Substitutions in an antibody Fv against a bacterial growth inhibitor

The target is a bacterial growth inhibitor, with the sequence: MPLTFHPHPGMVLICDFNTGFKAPEMIKRRPVVVISPRPRRTNQLCTIVPLSTTAPNPVEPFHHRMDRRSLPGKLARKETWAKCDMLATVSLERLDRVMVGKEPTGKRIYIAQQVLDEDFEAIRRGVMIALGVINPA

The starting Fv, its heavy chain (HC) and light chain (LC) each numbered sequentially, is: VH: QITLKESGPTLVKPTQTLTLTCTFSGFNFDPDYAEISWIRQPPGKALEWLASIDWDDDKENNPSLKSRLTVTKDTSKNQVVLTMTNMDPVDTATYYCARMTFSAPNILIMGVWGQGTLVTVSS VL: DIQMTQSPSSLSTSVGDRVTITCRASQGIYYFLAWYQQKPGKAPKLLIYAASNLHSGVASRFSGSGSGTDFTFTISSLQPEDVATYFCQQDLSYPFTFGQGTKLEIK

The two are predicted to dock like this:
């Protein structure tokens, strides 16, 4: 279900990469972390970093292994990496919340979860390294 | 009232394919976003998780058995089917299906189990 | 795969006694651990989830604690109906894995 609000930085969402993306870009529905700030008025865009269960080989300074506690729902059940060099600006229409179930009444249960502060800062650092803004330590 | 029941053959010969059906009631895959797991327990031994399938057809198989296992669902019949190829006497076990749900945002629990069905593999 | 090792493998004690069972994970699993009770011929019954949370309908004499790699399950005052085998299970990573079990008996 598409978002009805502009997402906050650090939120974990699902991004639909199926249309207009080509390998080796992301090409499936994938979890992402929002890294752009919320604008005062929505422009229907945000910048995201994709998450992948495929471990990088080799591991580069712009790769970050996520703390499982940052990940909502079933996403916590696999080793997951933020691939900060694959950041993208996408339409909010590509984004959906992580759904984890329904109440007995049929009401959908969504997770409004932000990553841990340590993960968010590591992702931002990974992006800056990938863009050549800072050097790895 | 959520219930699960395993059904299928109780005796299988070595090399044959086992097909087990988990029939459930009190919830549905799609509107309830349910997930079903298969677990087995050889007599007197530890439980071994085999496979899972959820409402979105997302599947996980135990990698030690991955080439032998297929899990599918039939949402119109409230059934999940486990197929296990090339059965061997060491696969003799009680086979359970269990419903998995979230008790908290990222805490998954196997809160409701079927009664289990004993499958014996012998000549 | 994450290996779960329980101790002891069996335990014989008296009604009213405090029972402690431990479980060790081969790597850190944070709090992604559950405890189950299984009586002969029956399916496992969930007692504790997320290391320390009591499942609905479970008696308050059962409790769990720990995080990381070391976990403890406690029965504060053993009752006759608590004779069973107890298992821990990690649910952090596939494949989900169970401890080998602790068989609890009454003297």

All structures and binding outcomes described here are computational predictions, not experimental measurements.

The first variant, HC F102Y in CDR-H3, greatly increases predicted affinity over the starting design. HC Phe102 lies against Gly73, Lys74 and Val100 of the target, and the tyrosine keeps these contacts while also reaching Arg77. Nearby, HC Asn106 and LC Phe32 close in on target Ala76, and HC Pro105 leaves target Ile111. The added hydroxyl may suit a site bordered by basic side chains, although it shows no hydrogen bond of its own. This variant becomes the baseline, the best design so far, on which further substitutions are made and judged.

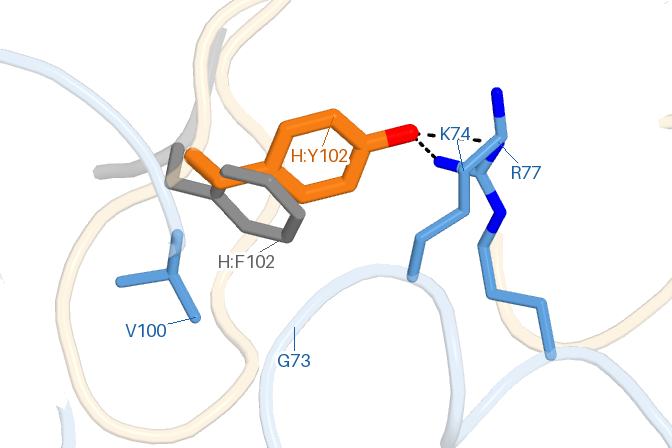
HC F102Y beside target Gly73, Lys74, Arg77 and Val100, with the old side chain in gray, the new one in orange and target residues in blue. The close-ups each come from a single predicted structure, whose polar contacts are dashed; some don't hold up in repeat predictions, and the text doesn't count them.

With LC D91Q/Y94W, both in CDR-L3, computed binding goes down. LC Asp91 only grazes target Arg77 in the baseline, whereas the glutamine hydrogen bonds to it through its backbone. The tryptophan keeps the contact of LC Tyr94 with target Arg77 and adds Lys78. These gains do not explain the decline. Removing a negative charge near an arginine could be costly, as could the larger ring, but the two effects cannot be separated.

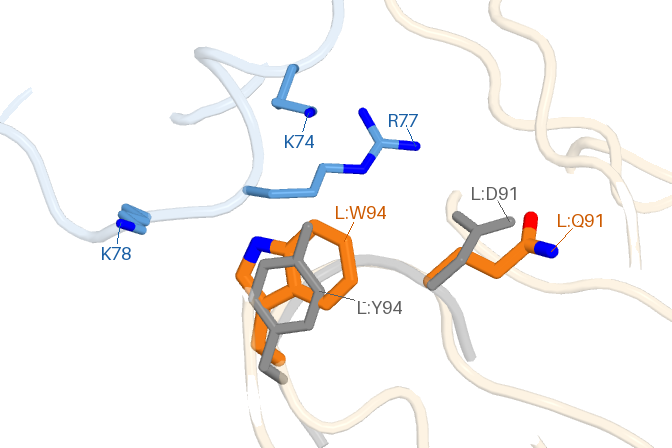
LC D91Q/Y94W with target Lys74, Arg77 and Lys78.

HC E60W, in CDR-H2, is predicted to destabilize the complex severely. HC Glu60 forms a salt bridge with Lys78 in a target loop, while the tryptophan rests against the helical Lys74 instead. That lysine loses its salt bridge to HC Glu35 and gains one to HC Asp56. The indole thus appears to remove one charge pair and disturb another, and closer packing of HC Tyr33 on the target does not compensate.

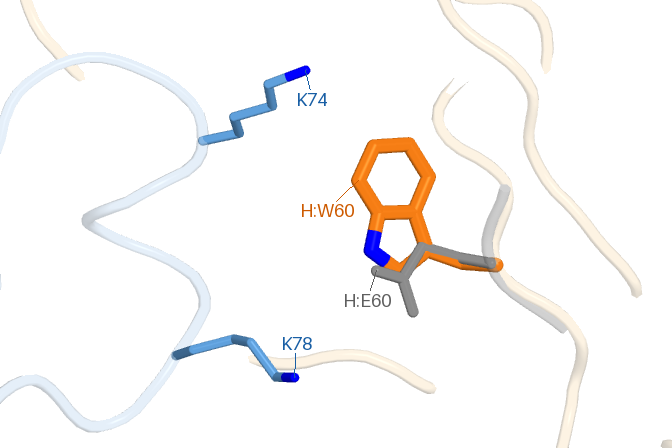
HC E60W with target Lys74 and Lys78.

The modelled interaction gets much weaker with HC P105A in CDR-H3. HC Pro105 shares a main-chain hydrogen bond with target Gly73 and touches Gln113. The alanine holds no lasting contact, and the adjacent HC Asn106 parts from target Ala76. Since alanine has the backbone carbonyl needed for the same bond, the proline ring probably serves to hold the loop in a shape that presents it.

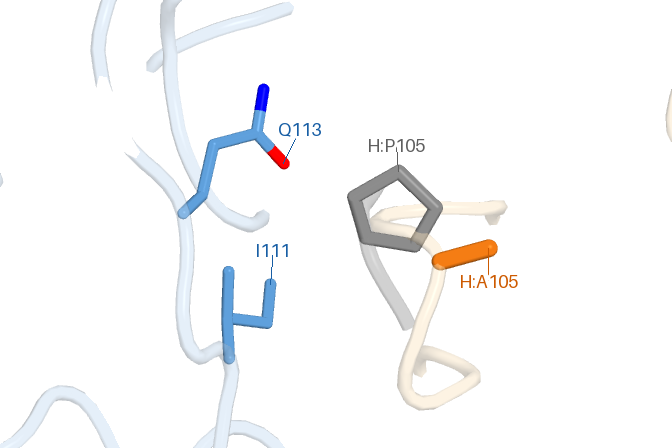
HC P105A with target Ile111 and Gln113.

In CDR-H1, HC Y33D is predicted to be very harmful. The ring of HC Tyr33 sits against target Met99, but the aspartate finds no stable partner. The interface also rearranges: HC Asp30 gains a salt bridge to target Lys102, while HC Asp58 and HC Tyr102 lose their contacts with target Lys74. Even on this basic surface, a short acid seems a poor substitute for a ring that covers a nonpolar side chain.

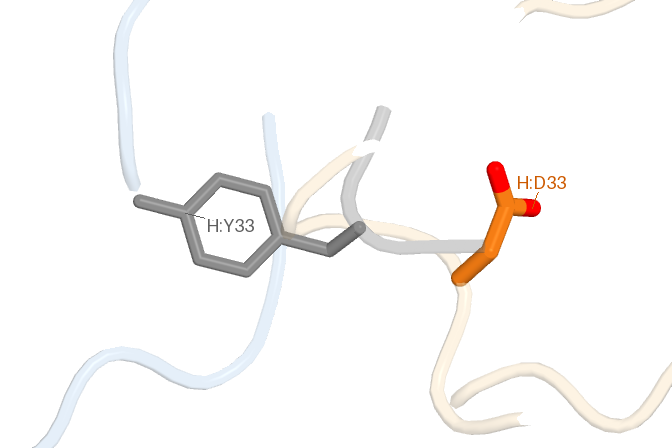
HC Y33D, with the old binder laid onto the new pose and no target residue close enough to be drawn.

HC L108F, in CDR-H3, sharply decreases predicted affinity. HC Leu108 makes only glancing contact with target Arg77, yet with phenylalanine the Fv can no longer be placed reliably on the target. So slight a contact does not account for this. One possibility is that the rigid, larger ring crowds the loop and displaces its neighbors.

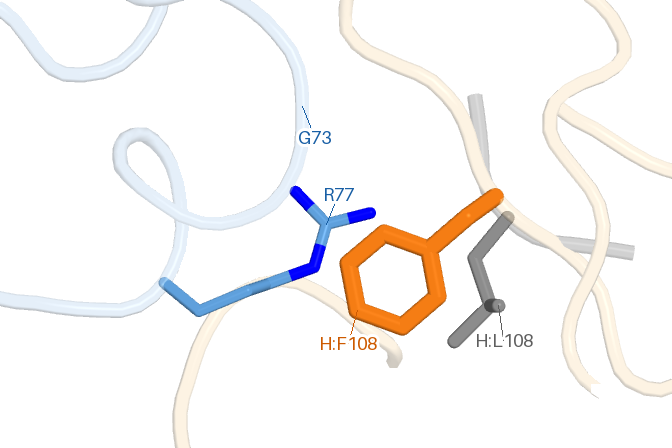
HC L108F with target Gly73 and Arg77.

With HC P31T/D58K, spanning CDR-H1 and CDR-H2, computed binding goes up. HC Pro31 merely brushes target Lys102 and Arg108, whereas the threonine makes a backbone hydrogen bond to Lys102. HC Asp58 gives up its salt bridge to target Lys74, which the incoming lysine hardly touches, so that bridge appears dispensable. Neither substitution can be credited alone, and the hydrogen bond does not require threonine, since the proline makes it in the starting design. Both are carried into the new baseline.

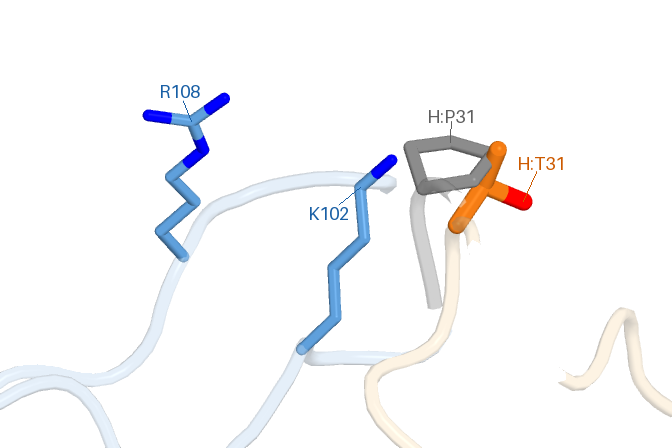
HC P31T with target Lys102 and Arg108.

HC I107G, in CDR-H3, is predicted to stabilize the complex, and it too joins the baseline. Isoleucine and glycine alike make only marginal contact with target Arg77. The differences lie elsewhere, as LC Phe32 comes to rest on target Arg68 and HC Asn106 moves off target Pro72. The benefit is therefore probably indirect, with less bulk or a freer backbone letting neighboring residues settle against the target.

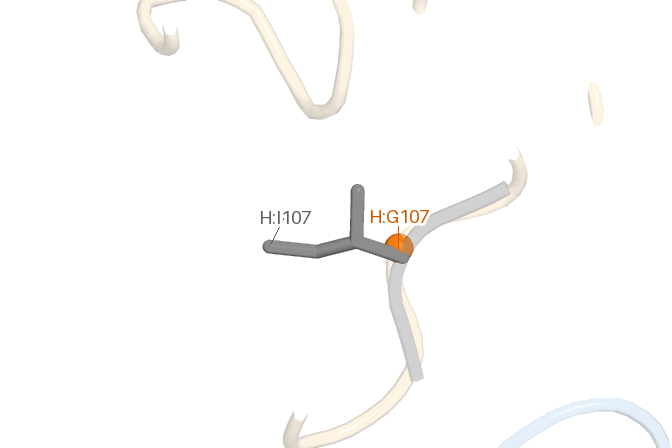
HC I107G, with no target residue near enough to be drawn.

On this baseline, HC P105L makes the modelled interaction weaker. The main-chain hydrogen bond to target Gly73 disappears, and the leucine only skims Pro72, Gly73, Ile111 and Gln113. New packing of HC Tyr102 on target Arg77 and of HC Asn106 on target Pro72 does not make up the difference. A larger aliphatic side chain loses the same bond as a smaller one, which points to the backbone constraint of proline more than its size.

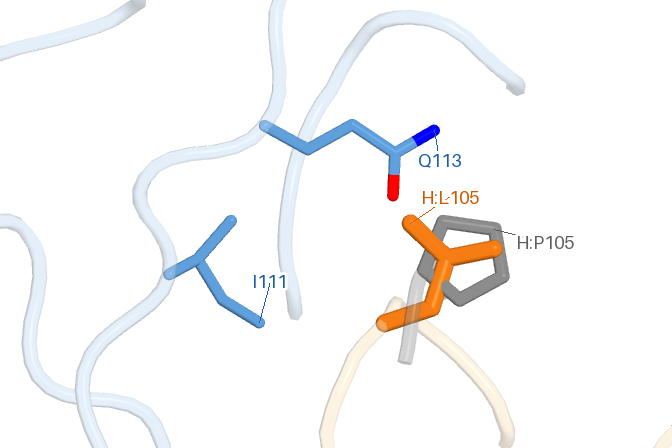
HC P105L with target Ile111 and Gln113.

Predicted affinity decreases with the CDR-H3 pair HC T101S/P105A. Neither threonine nor serine at HC position 101 engages the target steadily, and the alanine again lacks the bond to target Gly73. HC Asn106 shifts, trading its hydrogen bond to the backbone of target Arg69 for one to that of Gly73, and its packing on Ala76 for Pro72. Loss of the proline is the likely cause, given its effect alone, but the part played by the serine is unresolved.

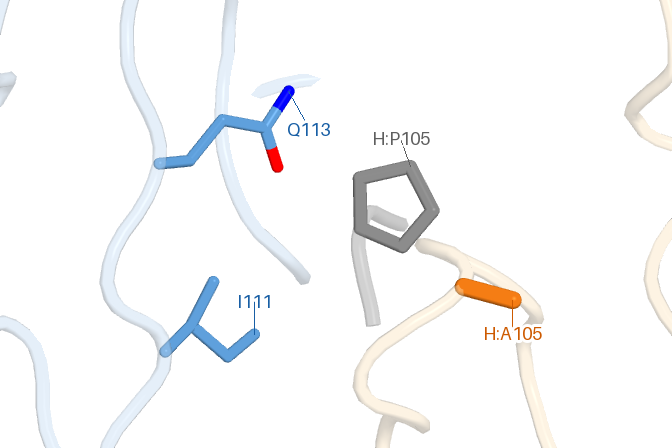
HC P105A beside target Ile111 and Gln113.

HC Y102E/P105Y, in the same loop, is predicted to be highly harmful. In the baseline, HC Tyr102 covers target Gly73, Lys74 and Val100, and HC Pro105 bonds to the Gly73 backbone. The variant yields no dependable model of the complex, so its contacts cannot be read. Losing both the aromatic surface at one position and the loop constraint at the other plausibly outweighs any attraction between the glutamate and target Lys74.

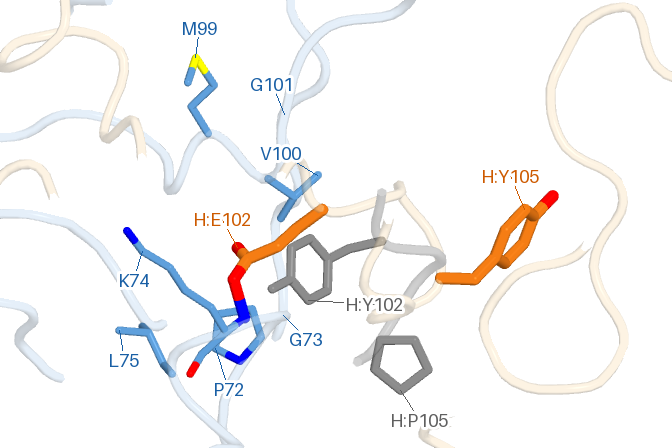
HC Y102E/P105Y with target Pro72 to Leu75 and Met99 to Gly101.

Computed binding goes down steeply with HC D54Y in CDR-H2. HC Asp54 forms a salt bridge with target Lys74, and with tyrosine in its place the position of the Fv becomes uncertain. The ring removes the charge and may also crowd the lysine. Unlike the acid formerly at HC position 58, this one appears to be an important partner for target Lys74.

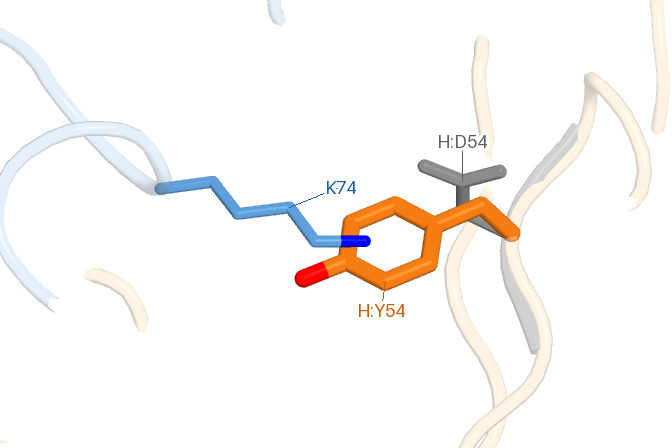
HC D54Y with target Lys74, the variant laid onto the earlier design's pose.

Combining HC N106F with LC S93E, in CDR-H3 and CDR-L3, is predicted to destabilize the complex strongly. HC Asn106 hydrogen bonds to the backbone of target Arg69 and Leu71, lies against Gly73 and Ala76, and bonds to Arg77 through its own backbone. LC Ser93 hydrogen bonds to target Arg68. No trustworthy arrangement emerges for the variant. A phenyl ring cannot replace the bonds of an amide, which offers a likely explanation, although the glutamate may contribute.

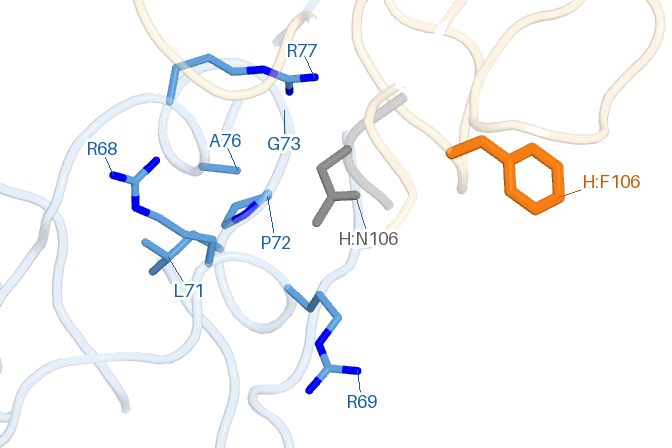
HC N106F with target residues including Arg69, Leu71, Gly73, Ala76 and Arg77, the variant laid onto the earlier design's pose.

For LC Y30N/Y94W, the modelled interaction gets far weaker. LC Tyr30, in CDR-L1, lies along the helical target residues Arg68 and Arg69, and LC Tyr94 along target Arg77 and Lys78. The variant's placement is too uncertain to assign new contacts. Aromatic faces pair well with long cationic side chains, and asparagine offers no such face. Both variants carrying LC Trp94 fall below their baselines, but neither isolates it.

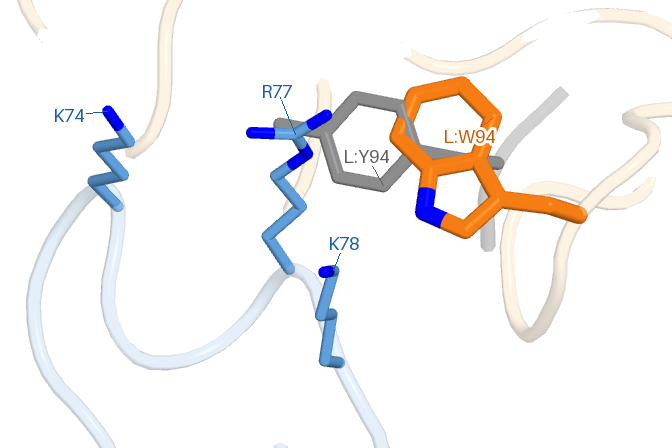
LC Y94W with target Lys74, Arg77 and Lys78.

HC E35W/Y102D brings a large decrease in predicted affinity. HC Glu35, in CDR-H1, both packs against target Lys74 and forms a salt bridge with it, while HC Tyr102 touches the same lysine. The variant has no well-defined binding mode. An acid and an aromatic ring are still present, but in exchanged places, which suggests that their arrangement around the lysine matters more than net charge.

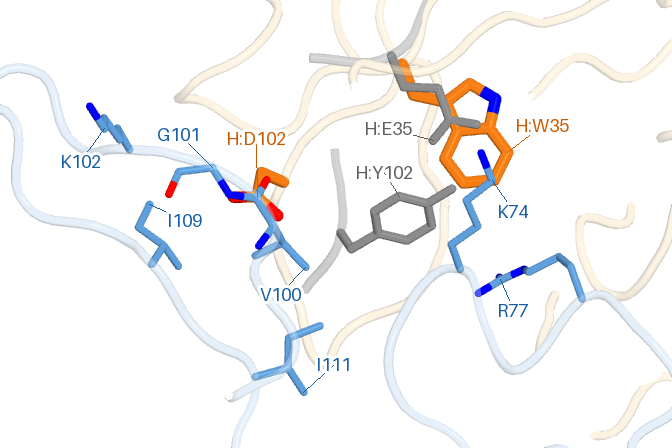
HC E35W/Y102D with target residues including Lys74, Arg77 and Val100, the variant laid onto the earlier design's pose.

With HC Y102F, which restores the starting residue, computed binding goes down. The phenylalanine keeps the contacts with target Gly73, Lys74 and Val100, and here it reaches Arg77 while the tyrosine does not. Tyrosine is thus favored in both backgrounds whichever ring touches that arginine. The contacts do not explain the preference, which presumably reflects a subtler effect of the hydroxyl.

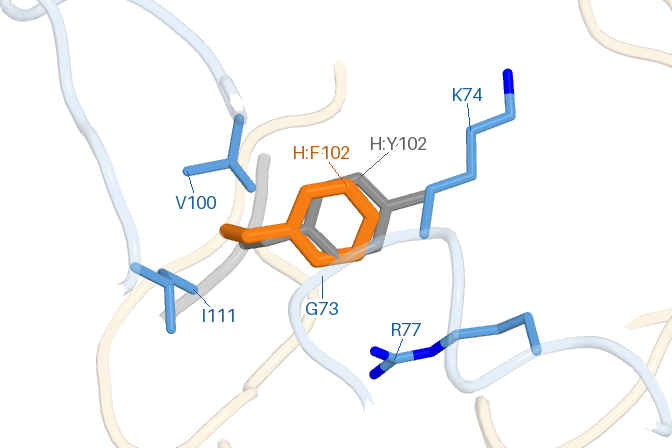
HC Y102F with target Gly73, Lys74, Arg77, Val100 and Ile111.

The best design overall carries HC P31T/D58K/F102Y/I107G and an unchanged LC. Its interface is modelled with confidence, and its predicted binding is much stronger than that of the start. Its sequence is: VH: QITLKESGPTLVKPTQTLTLTCTFSGFNFDTDYAEISWIRQPPGKALEWLASIDWDDKKENNPSLKSRLTVTKDTSKNQVVLTMTNMDPVDTATYYCARMTYSAPNGLIMGVWGQGTLVTVSS VL: DIQMTQSPSSLSTSVGDRVTITCRASQGIYYFLAWYQQKPGKAPKLLIYAASNLHSGVASRFSGSGSGTDFTFTISSLQPEDVATYFCQQDLSYPFTFGQGTKLEIK

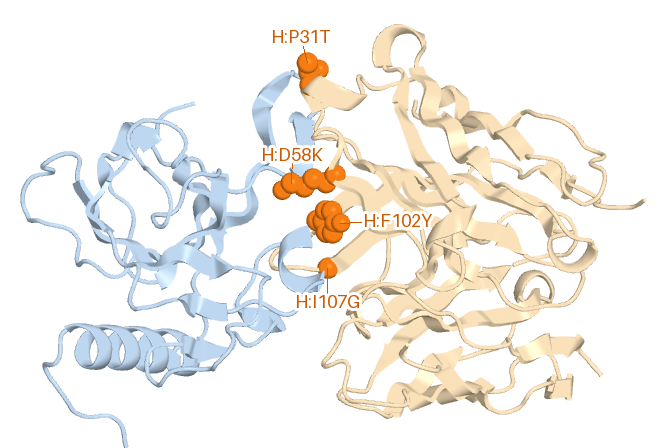
The whole final complex, with the target in pale blue, the binder in pale orange and the side chains that differ from the start as orange spheres.

The predictions favor a binder that meets this basic surface with well-placed acids and aromatic rings. HC Glu35 and HC Asp54 pair with target Lys74, HC Glu60 with target Lys78, and LC Asp91 with target Arg77. Tyrosine is preferred to phenylalanine at HC position 102, and HC Tyr33 covers target Met99, Gly101 and Lys102 while hydrogen bonding to Arg108. LC Tyr30, LC Phe32 and LC Tyr94 lay their rings against the target's arginines, and LC Ser93 bonds to target Arg68. The target backbone from Arg69 to Gly73 is best served by proline at HC position 105 and the small amide of HC Asn106, with glycine favored over isoleucine at HC position 107.

The predictions argue against replacing the paired HC acids with bulky rings, exchanging the contacting tyrosines for acids or small polar residues, removing HC Pro105, and enlarging HC Leu108 to phenylalanine. The evidence for HC positions 35 and 106 and for the substituted LC positions is less certain, since they change only in pairs. Not every salt bridge is needed, as HC Lys58 is accepted alongside HC Thr31, and added contacts alone are no assurance of stronger predicted binding.